# Side-chain swaps in a minibinder against a plant Clp protease subunit

## The target and its site

The target was the proteolytic subunit of the ATP-dependent Clp protease from Actinidiaceae, or possibly one domain of it. The site considered here comprised a helix near the N-terminus, neighbouring strands and several loops, including the C-terminal tail.

Target sequence: MYLYEAIYSRGIIFLSGEIKAELANMLVGLMIYFGLKNPTDDNDMFMFISSPGGSIRHGTAIFDTMQTVTPRVHTVGLGLVASMAALILSGGEPTSRVALPHTRIMIHQPICTYMELFYNENLMQWNEMQKLRRQVVKMYMAKTGQVRRIVIKDLERDYFMSAIEAKNYGTFGIVDSVGSWQ

Starting sequence of the 91-residue helical minibinder: SDIREESEEIIKRYNKFMDSDDDDDDEYDEELSELIEAIVKLIQKIMKILQDIDDDGDDDGDDDEILAALKEILDDLLEVLVKLLKRLIRR

Co-folded model of the target and the binder:
């Protein structure tokens, strides 16, 4: 179908719905393809984000790809932007991370989905989860300028923010502006 | 049907917005944001409808006309969205 080519040739990508392997592979592939097709910085990309979050590893792949590709990736949050999606929103081009006025933004730490038996297998998974949690803390600190102690505290619960509260989160905010680029 | 009406209303709002004479107004920023949100939501709605038609596999005689109309509407909305986004970058 020609549908996705019509949208993505214009540099528009949607992070919509739960972050799973299929969505992440598609978005990573599209960002790389657009960067190779447009090797000069003539056309930027816009990522519209409305997502409850999902997999840390797939979300990190999206986040890292945004930092690497040649086109600037502007992020626009709308609706609910939660968990890894909020982190990805904060990873947009500096000064060009936008939340529409009624966007709800939520951050929390990665959730371990279980492995209720608690021996060597569960300990290795628990240790990996703790490394991922520390990594997420560092990523928020880098993008928002918020103090580590406060990020850790805020991530220990579902911390909901308005668009304006997200703009004011730390020194730089999760987003740079509400409603428009400023 | 309903999609055509929504698209025509959005395009009217876009044309009125592009004819406005002051881009520092708080009302300008609010209308720009509302217009972008409306366009994105309508595009996502059209994408869902087009996916449902492909997945259904049912061949209604009107499907070809509906598909052509939806693709035309989608192209128009994407063009408007790109112009609005370029306006945002230029500020």

Nothing here rests on measurement, and all structures and outcomes were computed. Each mutant was made from the best design so far, called the reference, and compared with it. Swaps always refer to binder residues. The starting design, which could not be placed reliably on the target, was the first reference.

## The binder's second and third helices

The first mutant combined Glu37Arg/Gln44Tyr in helix 2 with Leu78Ile in helix 3. None of the old residues had a known partner. The prediction was that these swaps weakened binding. The placement remained uncertain, so contacts offered no explanation, and the reference was kept.

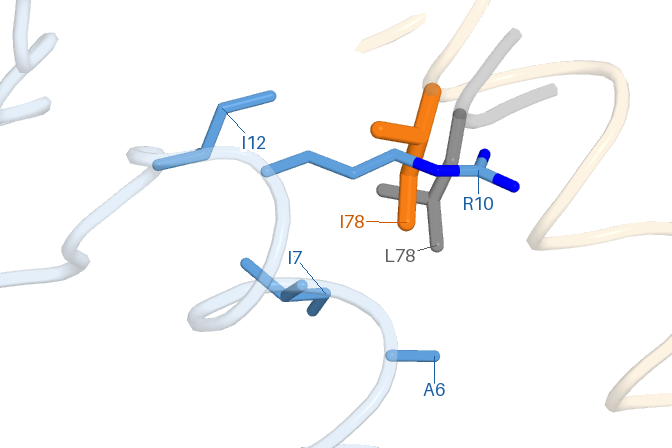
Leu78Ile is shown near target Ala6, Ile7, Arg10 and Ile12, with the old side chain gray, the new one orange and target residues blue. Here and below, any dashes link polar atoms that lie close in one sampled model; the description keeps to bonds found in a majority of the models.

Ser33Arg/Leu78Phe/Leu81Tyr enlarged one side chain in helix 2 and two in helix 3, again without established contacts. The computation flagged a possible loss of affinity. No dependable binding mode emerged, and the mutant was set aside with no single swap identifiable as the cause.

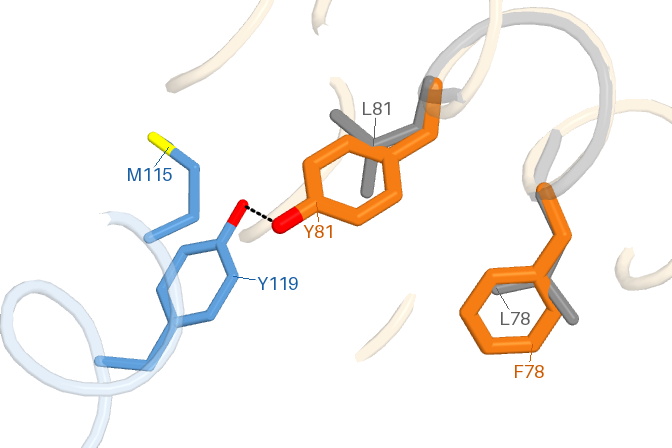
Leu78Phe/Leu81Tyr is shown with target Met115 and Tyr119, the old binder overlaid on the new pose.

Leu74Arg/Glu79Asp/Val82Leu changed three helix 3 residues that likewise had no defined partners. Predicted affinity improved, and this mutant became the reference. The binder now had a credible pose, in which its Arg74 hydrogen-bonded to the backbone of target Leu3, its Asp79 formed a salt bridge with target Arg10, and its Leu82 lay against that same arginine. Arginine offers both a charged tip and a nonpolar stem, so an acid and a leucine plausibly suited it as a pair, although the three swaps could not be credited separately.

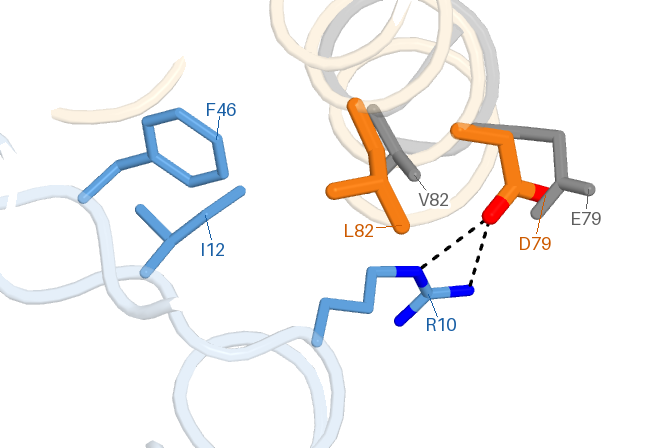
Val82Leu/Glu79Asp is shown with target Arg10, Ile12 and Phe46.

## The target's tail and Arg10

Asp29Met replaced a helix 2 acid that rested on Ser180 in the target's tail. On introducing it, the model showed roughly steady binding. The methionine touched target Gly179 instead, apparently exchanging one modest contact for another, and was not retained.

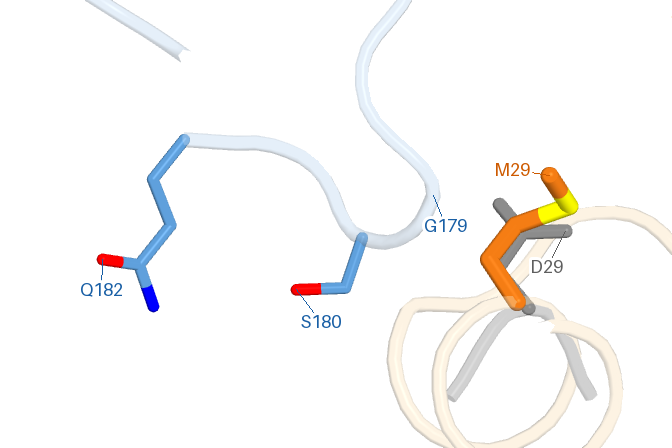
Asp29Met is shown with target Gly179, Ser180 and Gln182.

Asp79Trp put a large aromatic residue in place of the acid paired with target Arg10. With this swap, the modelled complex seemed more loosely bound, and the reference stood. The binder no longer had a reliable position. Tryptophan can stack against arginine but cannot balance its charge, so either the lost salt bridge or the added bulk might have been responsible.

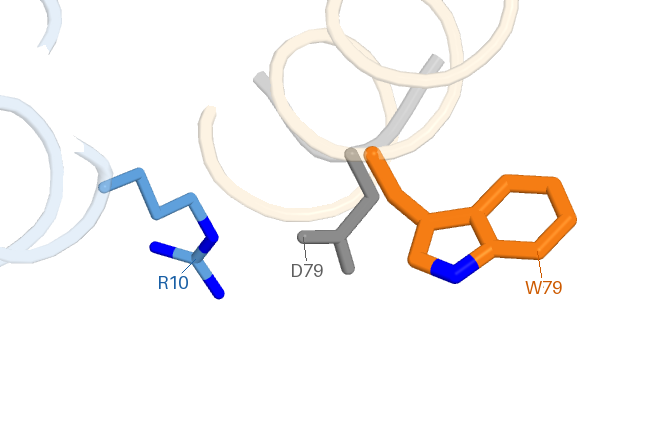
Asp79Trp is shown beside target Arg10.

Asp79Gly removed the same salt-bridging side chain altogether. It was expected to weaken binding and was discarded. The pose again became uncertain. Since very large and very small replacements fared alike, the missing carboxylate was the simplest shared explanation, though glycine may also have destabilised the helix.

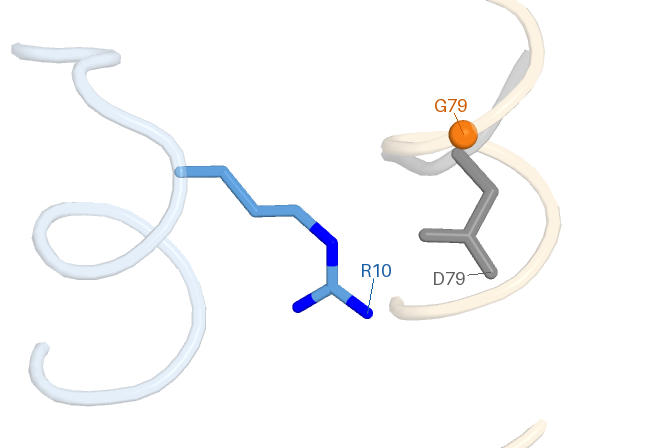
Asp79Gly is shown beside target Arg10.

Leu88Tyr altered a residue near the end of helix 3 that leaned on target Trp181. The calculation pointed to little effect on affinity. The tyrosine reached target Val98, Gly179 and Trp181, and hydrogen-bonded to the Gly179 backbone. Burying a hydroxyl may have cost as much as these contacts returned, and leucine was kept.

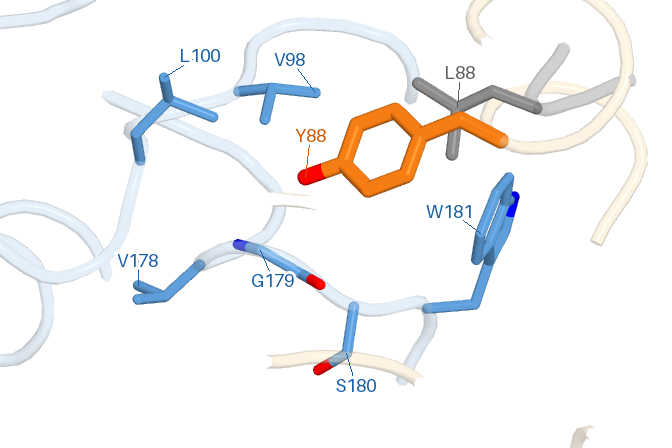
Leu88Tyr is shown with target Val98, Leu100, Gly179 and Trp181.

Gln44Glu/Asp79Gln added a charge in helix 2, where the glutamine touched target Phe14, and neutralised the partner of target Arg10. Predicted affinity worsened, so neither swap was kept. No trustworthy pose remained. The result fitted a need for an acid at binder position 79, but this mutant could not separate that effect from the swap at 44.

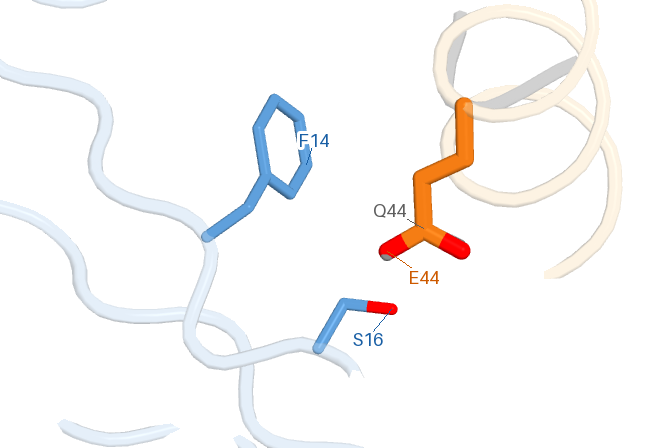
Gln44Glu is shown with target Phe14 and Ser16.

Asp25Gln/Asp79Tyr/Leu85Phe changed a helix 2 residue with no persistent contact, the acid facing target Arg10, and a helix 3 leucine lying on target Phe46 and Phe48. When these were introduced, the model showed looser binding, and the reference was unchanged. The binder lost its defined placement. Removal of the salt bridge could have sufficed, leaving the phenylalanine's own effect unknown.

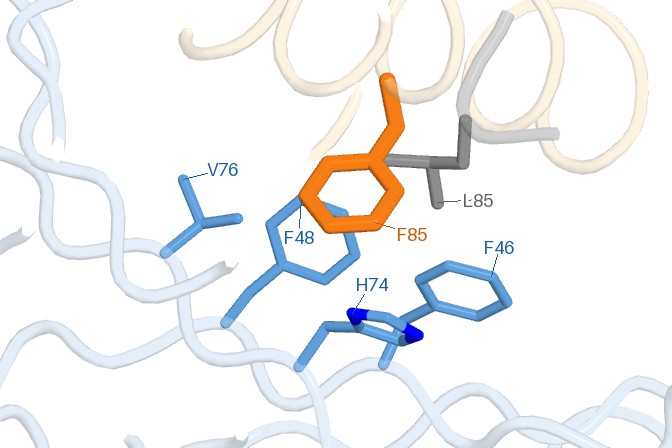
Leu85Phe is shown with target Phe46, Phe48, His74 and Val76.

## The strand face and its borders

Leu85Ala shortened the side chain that met Phe46 and Phe48 on the target's strands. With it, the modelled complex seemed more tightly bound, and the mutant became the reference. The alanine touched only Phe46, but elsewhere binder Leu81 gained target Phe14, Lys86 gained target Phe46, and Leu88 gained target Val76. Binder Gln44 lost its contact with Phe14. The smaller residue probably let helix 3 settle closer to the strands, so that its neighbours packed better.

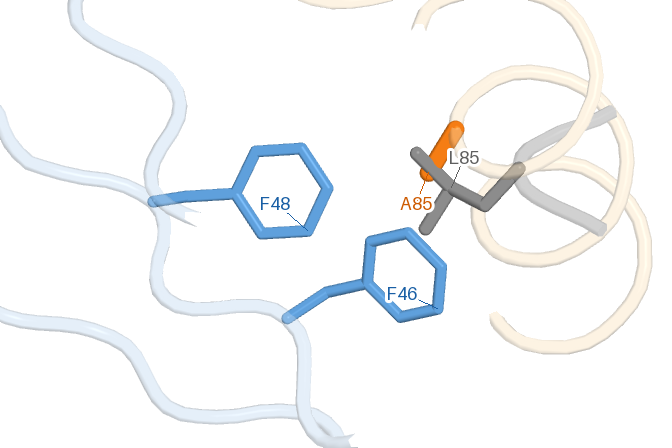
Leu85Ala is shown with target Phe46 and Phe48.

Ser33Asn/Ala85Leu/Lys86Glu altered a helix 2 serine resting on target Pro101, together with two helix 3 residues touching target Phe46. The prediction was a large weakening of binding, and the mutant was rejected. Its position on the target could no longer be resolved. Restoring leucine presumably undid the closer fit, but earlier designs had held a pose with it, so the other swaps probably contributed.

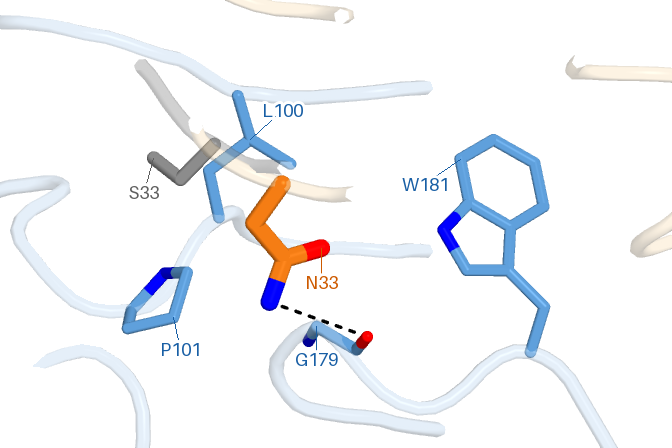
Ser33Asn is shown with target Leu100, Pro101, Gly179 and Trp181.

Asp29Met/Lys41Tyr paired a swap at the helix 2 acid touching target Ser180 with one at a lysine that made no lasting contact. The computation signalled an affinity gain, and both were carried forward. Met29 lay against target Gly179 and Ser180, while Tyr41 only grazed target Ser50, Leu78 and Gly79. Binder Asp26 also gained a contact with target Trp181. Extra nonpolar surface at the borders may have helped. Asp29Met alone had made little difference, but in an earlier reference, so the gain could not be assigned to the tyrosine.

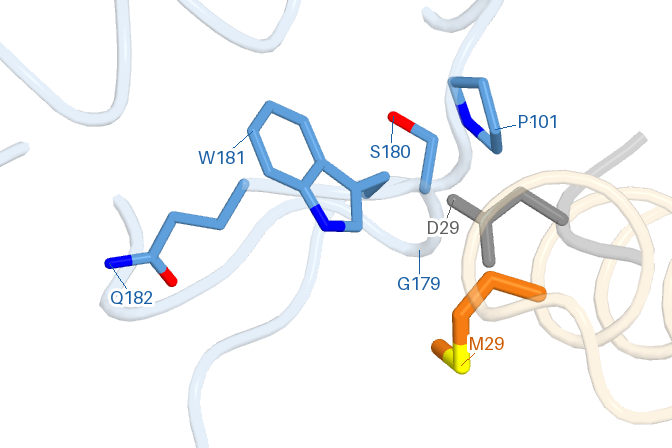
Asp29Met is shown with target Pro101, Gly179, Ser180 and Trp181.

## The target's N-terminal helix and the wider interface

Asp75Tyr/Leu78Phe/Asp79Tyr placed aromatic rings at three helix 3 positions. Both aspartates had formed salt bridges with target Arg10, and the leucine had nestled against target Ala6, Ile7 and Arg10. Predicted affinity worsened sharply, and the reference was retained. No reliable pose survived, probably because the arginine lost its acidic partners while the region became crowded.

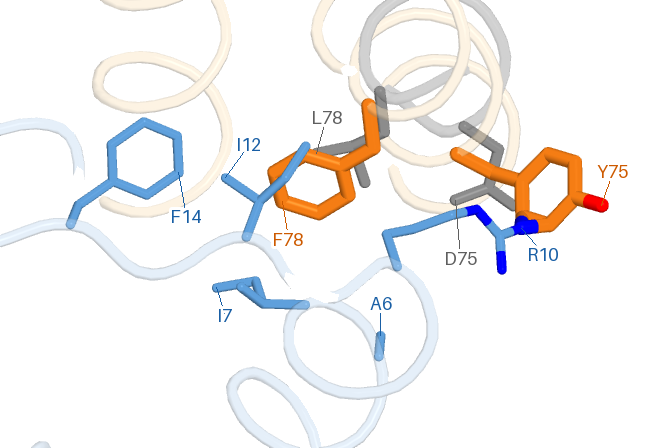
Leu78Phe/Asp75Tyr is shown with target Ala6, Ile7, Arg10, Ile12 and Phe14.

Leu78Tyr changed only the binder leucine that contacted target Ala6, Ile7 and Arg10. Its introduction gave looser binding in the model, and it was dropped. The tyrosine kept Ala6 but otherwise met target Ile12 and Phe14. Binder Met47 moved from target Tyr4 and Ile7 to Phe14, and binder Glu37 lost contact with target Leu78. The ring apparently displaced the surrounding packing. Mutants containing isoleucine or phenylalanine here had also fared worse, albeit alongside other swaps, which suggested that leucine's particular shape suited the position.

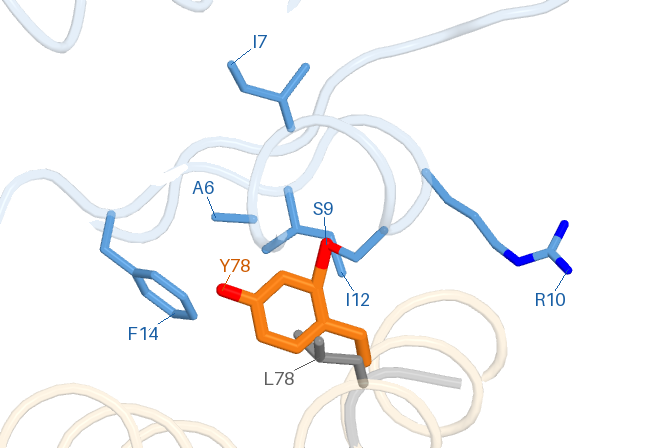
Leu78Tyr is shown with target Ala6, Ile7, Arg10, Ile12 and Phe14.

Lys86Tyr replaced the helix 3 lysine lying against target Phe46. With this swap, the modelled complex seemed about as tightly bound, and lysine was kept. The tyrosine retained Phe46 and added target Asp44, while binder Glu37 lost its contact with target Leu78. A lysine stem and an aromatic ring apparently covered Phe46 comparably well.

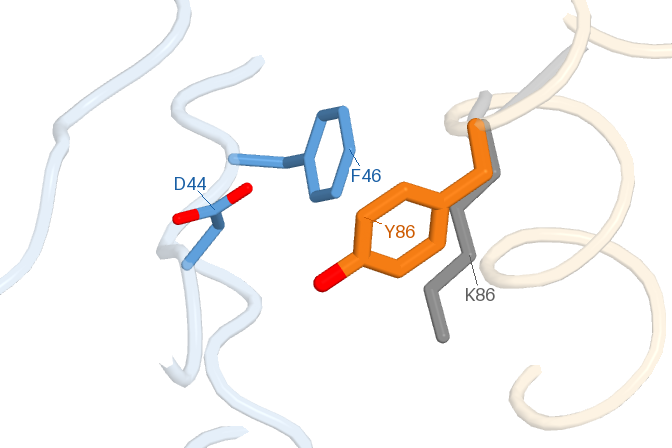
Lys86Tyr is shown with target Asp44 and Phe46.

Ile66Arg changed a helix 3 residue that had no stable contact with the target. It was predicted to strengthen binding, and the mutant became the reference. The arginine also stayed clear of the target, although binder Ile36 gained a contact with target Leu100. The contacts did not readily explain the gain. An indirect effect on the binder's fold, perhaps through nearby acidic residues, was one possibility.

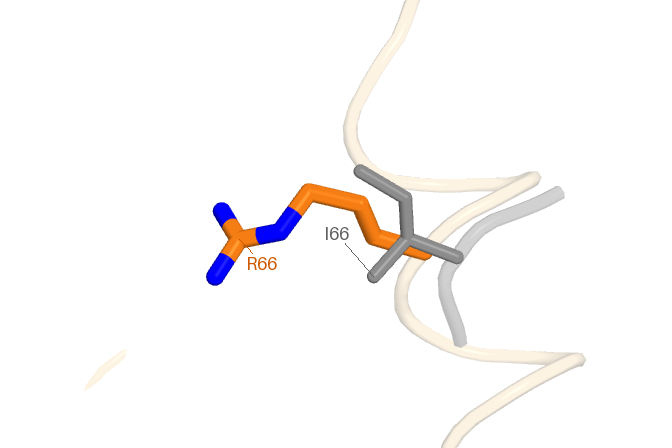
Ile66Arg is shown with no target residue close enough to be drawn.

Gln44Glu introduced a charge at the helix 2 residue that now hydrogen-bonded to target Ser16. The calculation indicated essentially unchanged affinity, and the swap was not adopted. Glutamate preserved the hydrogen bond, and binder Leu81 gained a contact with target Ile12. Either side chain could apparently serve the serine, which suggested that Asp79Gln had caused the earlier loss in the double mutant.

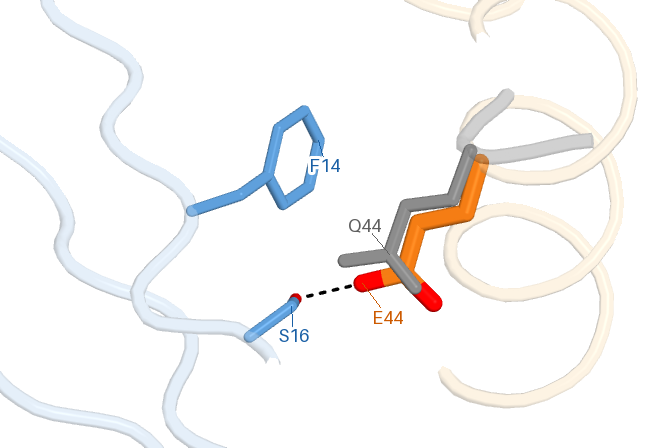
Gln44Glu is shown with target Phe14 and Ser16.

## What the target wants from a binder

The best design carried Asp29Met/Lys41Tyr/Ile66Arg/Leu74Arg/Glu79Asp/Val82Leu/Leu85Ala. It was predicted to bind far better than the start, through a well-defined interface on helices 2 and 3.

Final sequence: SDIREESEEIIKRYNKFMDSDDDDDDEYMEELSELIEAIVYLIQKIMKILQDIDDDGDDDGDDDERLAALKEIRDDLLDVLLKLAKRLIRR

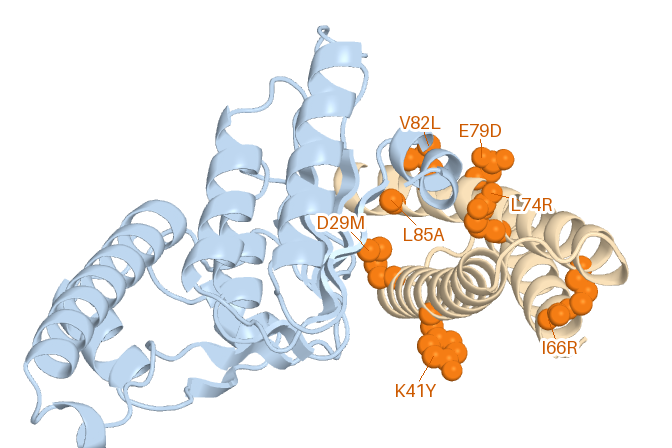
The final complex is shown with the target pale blue, the binder pale orange and side chains that differ from the start as orange spheres.

At the target's N-terminal helix, the predictions favored acids facing Arg10, supplied by binder Asp75 and Asp79, with binder Leu78 and Leu82 packed alongside. Binder Arg74 provided a hydrogen bond to the backbone of target Leu3, and binder Met47 covered target Leu3, Tyr4 and Ile7.

On the strands, they favored a close, mainly aliphatic surface. Binder Ile36, Val40, Ile43, Leu81 and Ile89 together covered target Phe14, Phe46 and Phe48, with a small alanine at binder position 85 apparently allowing the approach. Binder Leu88 met target Val76, Val98 and Leu100, and Met29 lay along the target's tail. Several positions were tolerant: 44 accepted glutamine or glutamate opposite target Ser16, and 86 and 88 accepted tyrosine without benefit.

The predictions argued against removing the acid at binder position 79, placing an aromatic ring at 78, or using a bulky residue at 85. Added contacts alone did not guarantee a gain, and the modelled interface favored side chains that left their neighbours room to pack.